Shaping a nanobody against a ribonuclease P protein

An aspartate stands on a loop of the target, the protein component of ribonuclease P from an unclassified Ferrovum, offering a charged side chain and backbone groups to a partner. Nearby lie a methionine and, toward the end of the chain, a helical leucine. The binder is a nanobody of 126 residues, numbered sequentially rather than by an antibody convention.

Target sequence: MANEKSFVGCDFNAVLARRCGKRGKLFRLFALPNGLDYGRFGQTVAKKICPKAVSRNYMKRVTRQLFRKHASDLMGLDVVLMHQTPFTSFTYNDVALEFEYLVKAIQSCRDLSSI

Starting nanobody: DVQLVESGGGLVQAGGSLRLSCAASGFTFSNYLMYWGRQAPGKGREWVSGINSSGSSTAYASSVKGRFTISRDNAKNTLYLQMNNLKPEDTALYYCVKSDREGGRSTGTGAAIFYWGQGTQVTVSS

A model of the two together, with the target as the first chain:
């Protein structure tokens, strides 16, 4: 499916080397323009941040779903999300609001400087 | 050779409207995501709006959302930008922008390389 392409092939090193990132309380998002009709999404959560694997898998699932929800706004971007603060289902609304805010903020990473 | 030829710019009073066009040639236009970019005097290049290869999805910079509408006609190899309620801060050279990658490509790493046209001047007086 087109959405499944979004979760494969995001090059973390290239995205981070662009040095275009926006920070919230829960996440840092980094992005670069990829030239594709769709966005791609990668994410990390360090064990130091969240030691239980079940909790890390929950957080990754939530952010993947939020990426799908905002897919049209993220077309043509490779996006890397770094988790900074653990969250649970009790704070989902705060998570979703921050994600939406950061999606709006990273649009400036589309500034298409050519060499 | 890829060519991107912008037109439709001009001088307009604040609150007015303009419609920009970009005639594309030298590539299969319908396979590419396209952007509009702009450069105001003394500033860097800024992304304005984007549209996927089919035209089914669009995106806008926050400064223009609700006022500008990007569209494409793949049969005519033409990209459009309808600009309404123009403001003096919209004054810039406006560029049609193409990536080196086809939009439906399933693989690829790193940033795309972007190809810019020659631009069309939009000047909004107060």
């Amino acid at each position: 499916m087109a959405n499944e392409k979004s979760f494969v092939g995001c090059d973390f090193n290239a995205v981070l080397a662009r040095r275009c990132g926006k920070r919230g309380k829960l996440f840092r998002l980094f992005a670069l323009p990829n030239g594709l009709d769709y966005g791609r999404f990668g994410q990390t959560v360090a064990k130091k941040i969240c030691p239980k694997a079940v909790s890390r898998n929950y957080m990754k699932r939530v952010t993947r779903q939020l990426f799908r929800k905002h897919a049209s706004d993220l077309m043509g971007l490779d996006v890397v999300l770094m988790h900074q603060t653990p969250f649970t289902s009790f704070t989902y609304n705060d998570v979703a609001l921050e994600f939406e805010y950061l999606v709006k903020a990273i649009q400036s990473c589309r500034d298409l400087s050519s060499i | 050779d890829v060519q991107l030829v912008e037109s439709g710019g001009g001088l307009v009073q604040a609150g007015g409207s303009l419609r920009l066009s970009c005639a594309a040639s030298g590539f299969t236009f319908s396979n590419y995501l396209m952007y509009w970019g702009r450069q105001a005097p003394g500033k860097g290049r800024e992304w304005v709006s984007g549209i996927n290869s089919s035209g089914s999805s669009t995106a806008y910079a926050s400064s223009v959302k609700g006022r500008f509408t990007i569209s494409r006609d793949n049969a005519k190899n033409t990209l459009y930008l309808q600009m309404n309620n123009l403001k003096p801060e919209d004054t810039a050279l406006y560029y049609c922008v193409k990536s080196d990658r086809e939009g439906g490509r399933s693989t690829g790493t790193g940033a795309a390389i972007f190809y810019w046209g020659q631009g069309t001047q939009v000047t909004v007086s107060s």

However plausible they seem, the structures and binding effects described here are computed predictions, not measurements.

Initially, the binder's CDR3 runs along the target's P33 to R40 stretch, CDR2 meets the aspartate, D37, and CDR1 touches M75. Several binder side chains gather around the target's L112. Each step mutates the best design so far, the incumbent, and is compared with it. All mutations are in the binder.

The first step is V97Y in CDR3, where valine rests against the target's L112. The variant is predicted to bind more weakly. Tyrosine still meets L112, but the binder's Y35 loses that residue, T109 leaves the target's D11, and A112 gives up its backbone hydrogen bond with the target's P33. The larger ring may unsettle its neighbours.

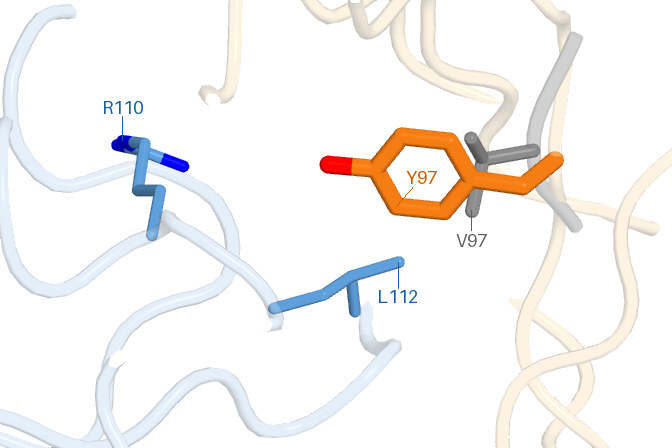
V97Y beside the target's R110 and L112, with the old side chain gray, the new one orange and target residues blue. Each close-up shows one of several predicted models, with close polar atoms joined by dashes; only those that persist from model to model count as bonds in the text.

A112W alters a CDR3 alanine that lies against the target's N34 and bonds to P33 through its backbone. The modelled interface deteriorates sharply. No reliable pose emerges, so new contacts cannot be assigned; there is probably too little room for tryptophan so close to the target's backbone.

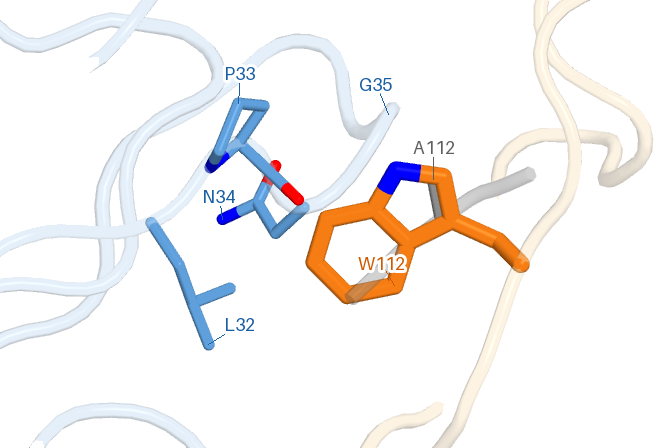
A112W, laid onto the earlier pose, near the target's L32, P33, N34 and G35.

The next step pairs G103S with F114P, both in CDR3. Glycine shares a backbone hydrogen bond with the target's D37, while phenylalanine covers P33 and L112. Predicted binding weakens. Serine touches D37 without that bond, proline only grazes the target's S114, and the binder's Y35 and V97 also lose L112. Either the missing bond or the loss of hydrophobic cover could be responsible.

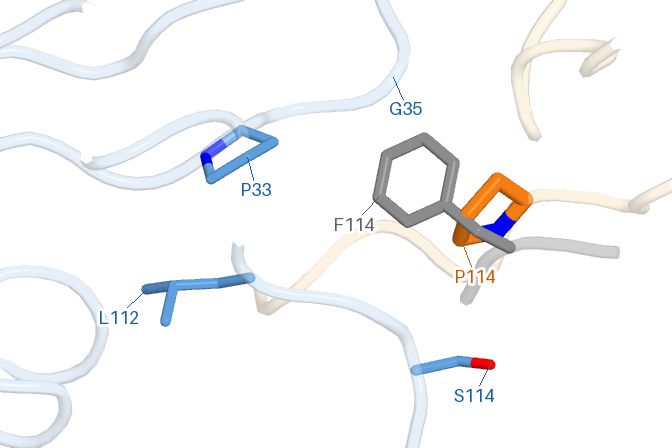
F114P with the target's P33, G35, L112 and S114.

In CDR1, L33Q replaces a leucine that leans on the target's M75. This design is predicted to bind far more weakly. It cannot be placed on the target with confidence, which suggests that a polar amide is a poor substitute for leucine beside the methionine.

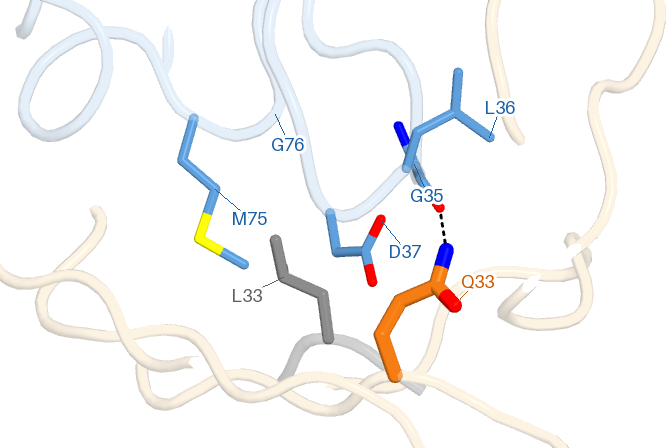
L33Q among the target's G35, L36, D37, M75 and G76.

V97Y now returns with G108A, also in CDR3. The valine contacts the target's L112, and the glycine's backbone bonds to R40. The modelled interface improves, and both mutations enter the incumbent. Both contacts persist, and the losses seen with V97Y alone recur, but the backbones of the binder's R45 and G110 gain hydrogen bonds to the target's S113 and D11, respectively. Since V97Y alone is unfavorable, G108A makes the difference in this background, perhaps by restricting a flexible loop.

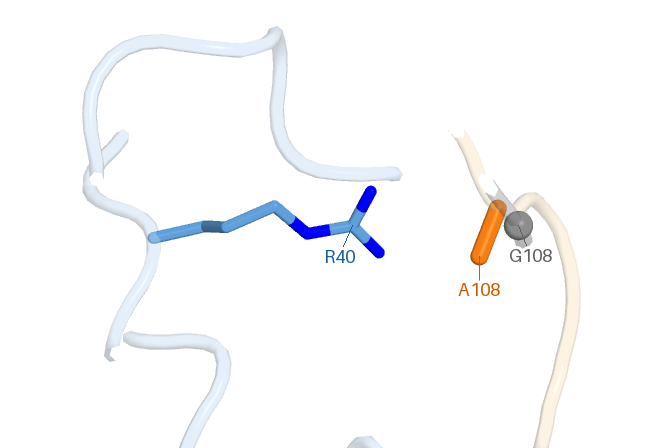
G108A next to the target's R40.

G50L changes a CDR2 glycine that scarcely reaches the target's M75. The variant is predicted to bind more tightly and becomes the incumbent. Leucine settles against M75 and R110, and the binder's S57 also meets M75. A nonpolar side chain probably fills space that glycine leaves empty beside the methionine.

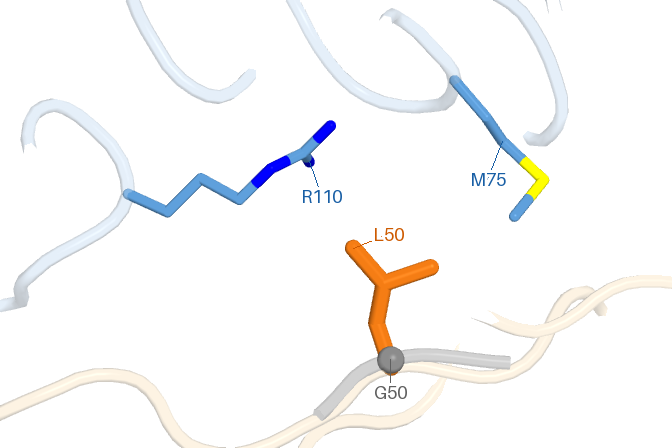
G50L with the target's M75 and R110.

The following step combines N52I in CDR2 with G104K in CDR3. Asparagine lies against the target's D37 and M75, whereas glycine only brushes D37. Predicted binding tightens, and both mutations are carried forward. Isoleucine keeps both partners and lysine forms a salt bridge with D37, although the binder's L50 draws back from R110. A more hydrophobic neighbour for methionine and a positive charge for aspartate are each reasonable explanations, but their effects cannot be separated.

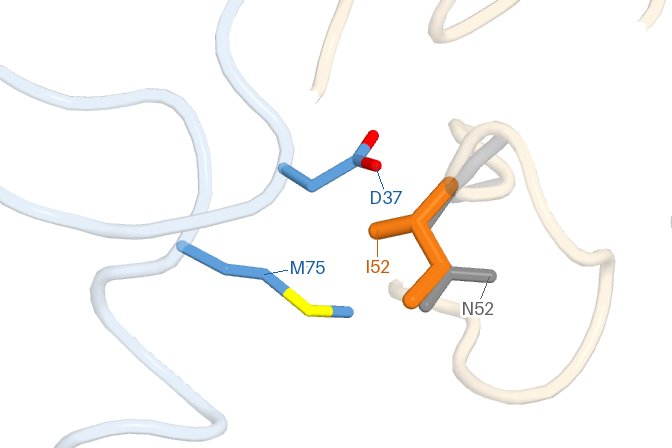
N52I beside the target's D37 and M75.

S99Y and G110V both fall in CDR3, where serine grazes the target's G35 and the glycine backbone bonds to D11. The modelled interface deteriorates. Tyrosine lies against N34 and G35, valine meets L112 in place of the D11 bond, and the binder shifts, its R101 losing the target's N34 and L36. The added bulk seems to gain contacts at the expense of established ones.

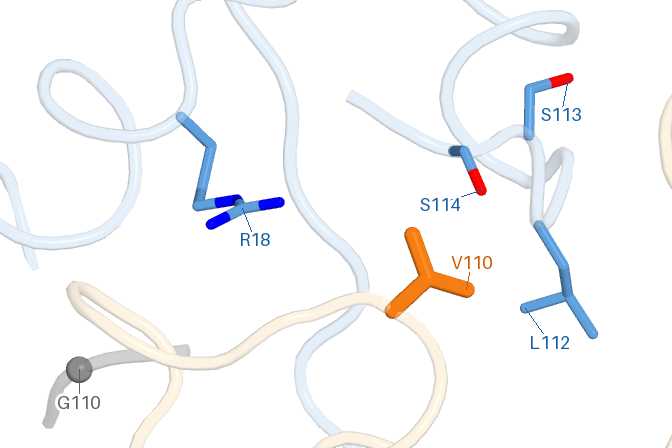
G110V, with the old binder laid onto the new pose, near the target's R18, L112, S113 and S114.

F114Y adds a hydroxyl to the CDR3 ring that spans the target's P33, L112 and I115. Predicted binding is essentially unchanged, and the incumbent stays. Tyrosine retains only L112, and the binder's R45 loses a backbone bond with the target's S113. The contacts do not explain why these losses cost so little.

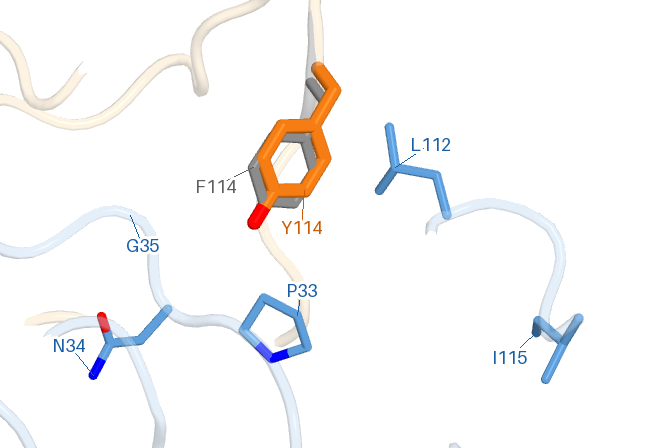
F114Y among the target's P33, N34, G35, L112 and I115.

L50D in CDR2 comes together with R101F in CDR3. The leucine by now only skims the target's M75 and R110; the arginine bonds to the backbone of N34 and rests on L36, despite lying near the like charge of R40. The pair is predicted to bind far more weakly. Aspartate forms a salt bridge with R110 and phenylalanine keeps L36, but the N34 bond disappears and the binder's F114 leaves L112. Losing that bond, or placing a charge near methionine, may outweigh the apparently better charge pairing.

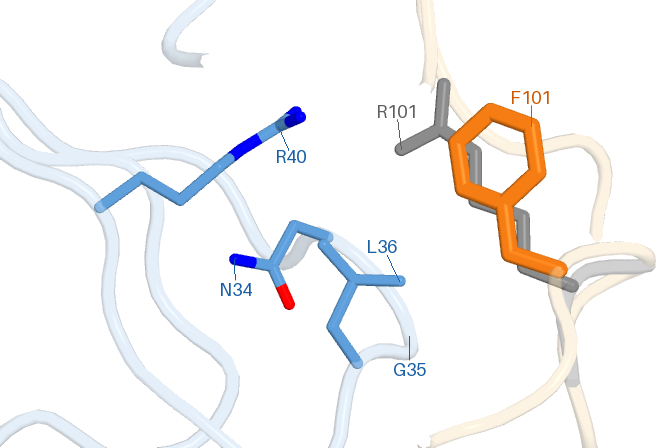
R101F with the target's N34, G35, L36 and R40.

Next, S99E accompanies G103S in CDR3. The serine has slight contact with the target's G35, and the glycine holds D37 backbone to backbone. The modelled interface deteriorates. Glutamate merely brushes N34 to L36, the new serine has no lasting partner, and in a shifted pose the binder's R45 loses L112 and R101 its bond to N34. Both designs carrying G103S lack this position's D37 bond, hinting that it needs glycine's backbone freedom, though neither tests the mutation alone.

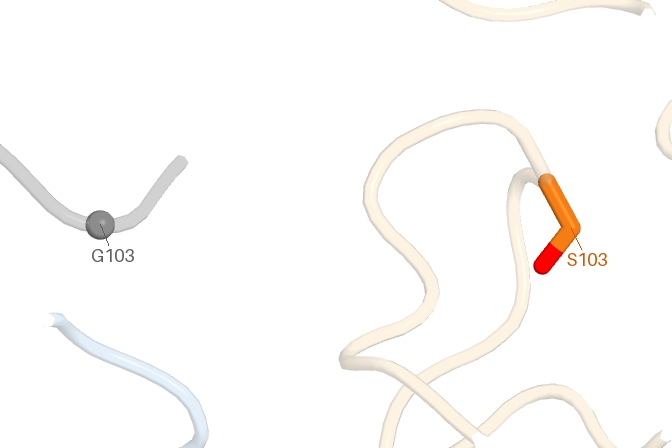
G103S, with the old binder laid onto the new pose and no target residue close enough to be drawn.

R101Y and E102Y alter adjacent CDR3 residues: the arginine that engages the target's N34 and L36, and a glutamate that hardly touches G35 and L36. Predicted binding falls steeply. Y101 keeps L36, and Y102 reaches A14, L32, N34 and D78, but the pose moves and the binder's G103 and K104 lose their hydrogen bond and salt bridge with D37. The rings probably pull the loop away from these polar anchors.

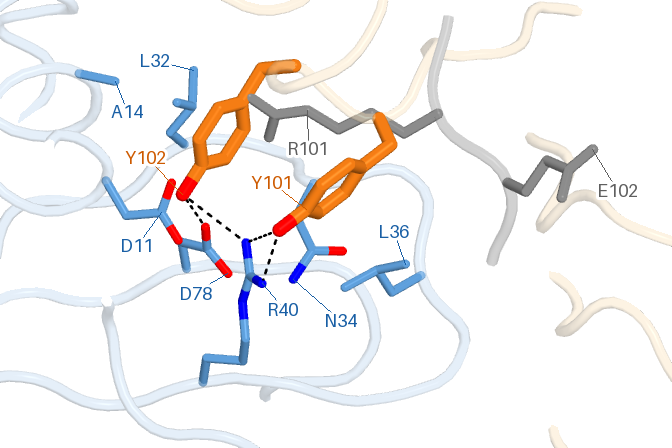
R101Y and E102Y, with the old binder laid onto the new pose, near the target's A14, L32, N34, L36 and D78.

T58S removes a methyl group from a CDR2 residue in marginal contact with the target's M75. The modelled interface holds level, and the mutation is not retained. Serine is just as peripheral, so the methyl appears to contribute little.

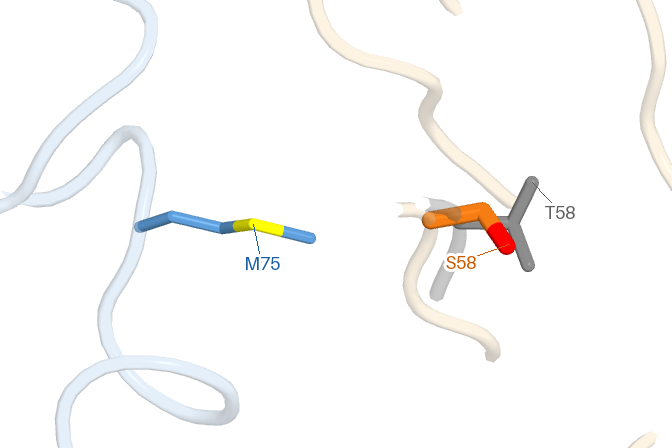
T58S near the target's M75.

Another step joins L33H in CDR1 to A111N in CDR3. In the incumbent, this leucine rests on the target's G35, and the alanine lightly touches A14 and L32. The variant is predicted to bind more weakly. Histidine contacts G35 and L36 and makes hydrogen bonds to D37 and the L36 backbone, while asparagine only grazes L32. The new bonds may not repay the cost of taking polar groups out of water, at either position.

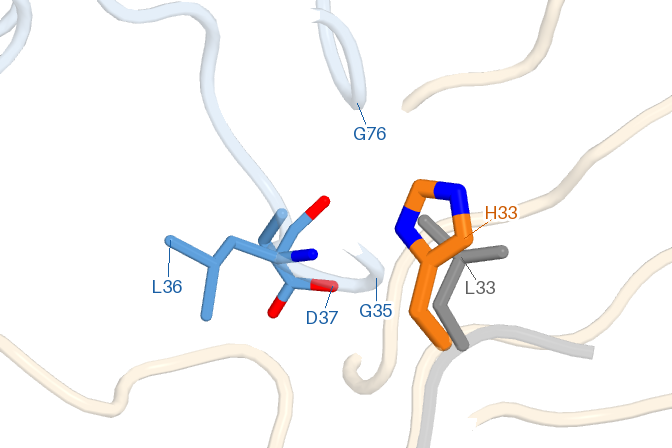
L33H with the target's G35, L36, D37 and G76.

L33I and A111F revisit the same leucine on the target's G35 and the same alanine near A14 and L32. Predicted binding stays about the same, so the incumbent remains. Isoleucine meets G35 and L36, and phenylalanine sits against A14 and L32. The binder's S99 gains a bond to the G35 backbone as R45 loses one with S113. Nonpolar replacements seem better tolerated here than polar ones.

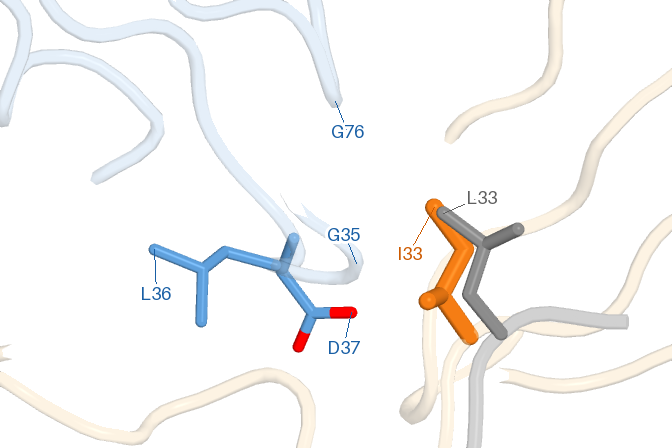
L33I with the target's G35, L36, D37 and G76.

I52Y enlarges the CDR2 residue that contacts the target's D37 and M75. The modelled interface is neither better nor worse, and isoleucine stays. Tyrosine keeps both partners and bonds to the backbone of G76, but the binder's F114 loses L112. Gains around CDR2 may be offset by that loss.

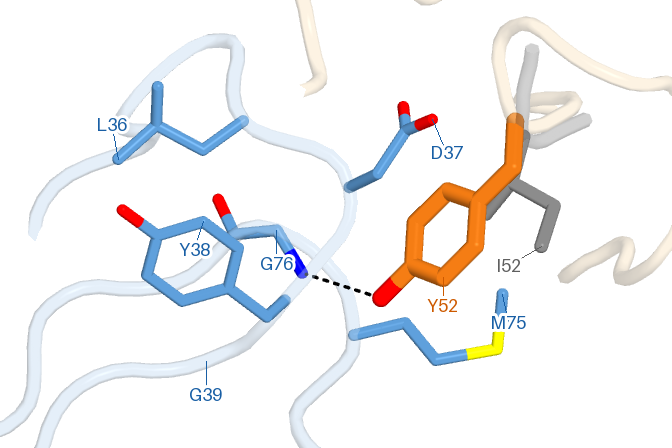
I52Y near the target's D37, M75 and G76.

The best design overall carries G50L, N52I, V97Y, G104K and G108A. It is predicted to bind far more tightly than the starting nanobody, and its interface is modelled with confidence.

Final nanobody: DVQLVESGGGLVQAGGSLRLSCAASGFTFSNYLMYWGRQAPGKGREWVSLIISSGSSTAYASSVKGRFTISRDNAKNTLYLQMNNLKPEDTALYYCYKSDREGKRSTATGAAIFYWGQGTQVTVSS

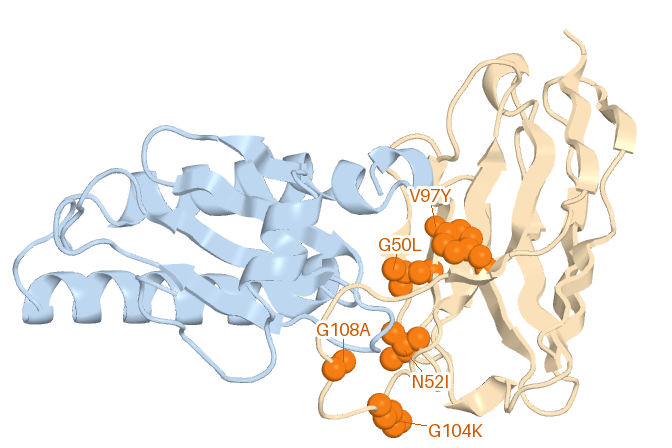
The whole final complex, with the target pale blue, the binder pale orange and side chains that differ from the start as orange spheres.

The predictions favor a binder that surrounds the target's D37, with hydrogen bonds from S53 and the G103 backbone and a positive charge from K104. They favor keeping the binder's R101, which bonds to the N34 backbone: both designs with an aromatic residue there fare much worse, although each has a second mutation. Further along CDR3, the backbones of R105, A108 and G110 hold the target's Y38, R40 and D11, with alanine preferred to glycine at 108 when Y97 is present.

Near the target's M75, the predictions favor hydrophobic bulk: leucine at binder position 50, and isoleucine or tyrosine at 52. Position 33 appears best kept aliphatic. The target's L112 is covered by the binder's Y97, a ring at 114 and framework R45, while framework W47 holds the neighbouring R110 and D111. The changes to avoid are a large side chain at binder position 112, glutamine at 33 and, less certainly, a negative charge at 50 or CDR3 mutations that trade backbone hydrogen bonds for extra surface contact.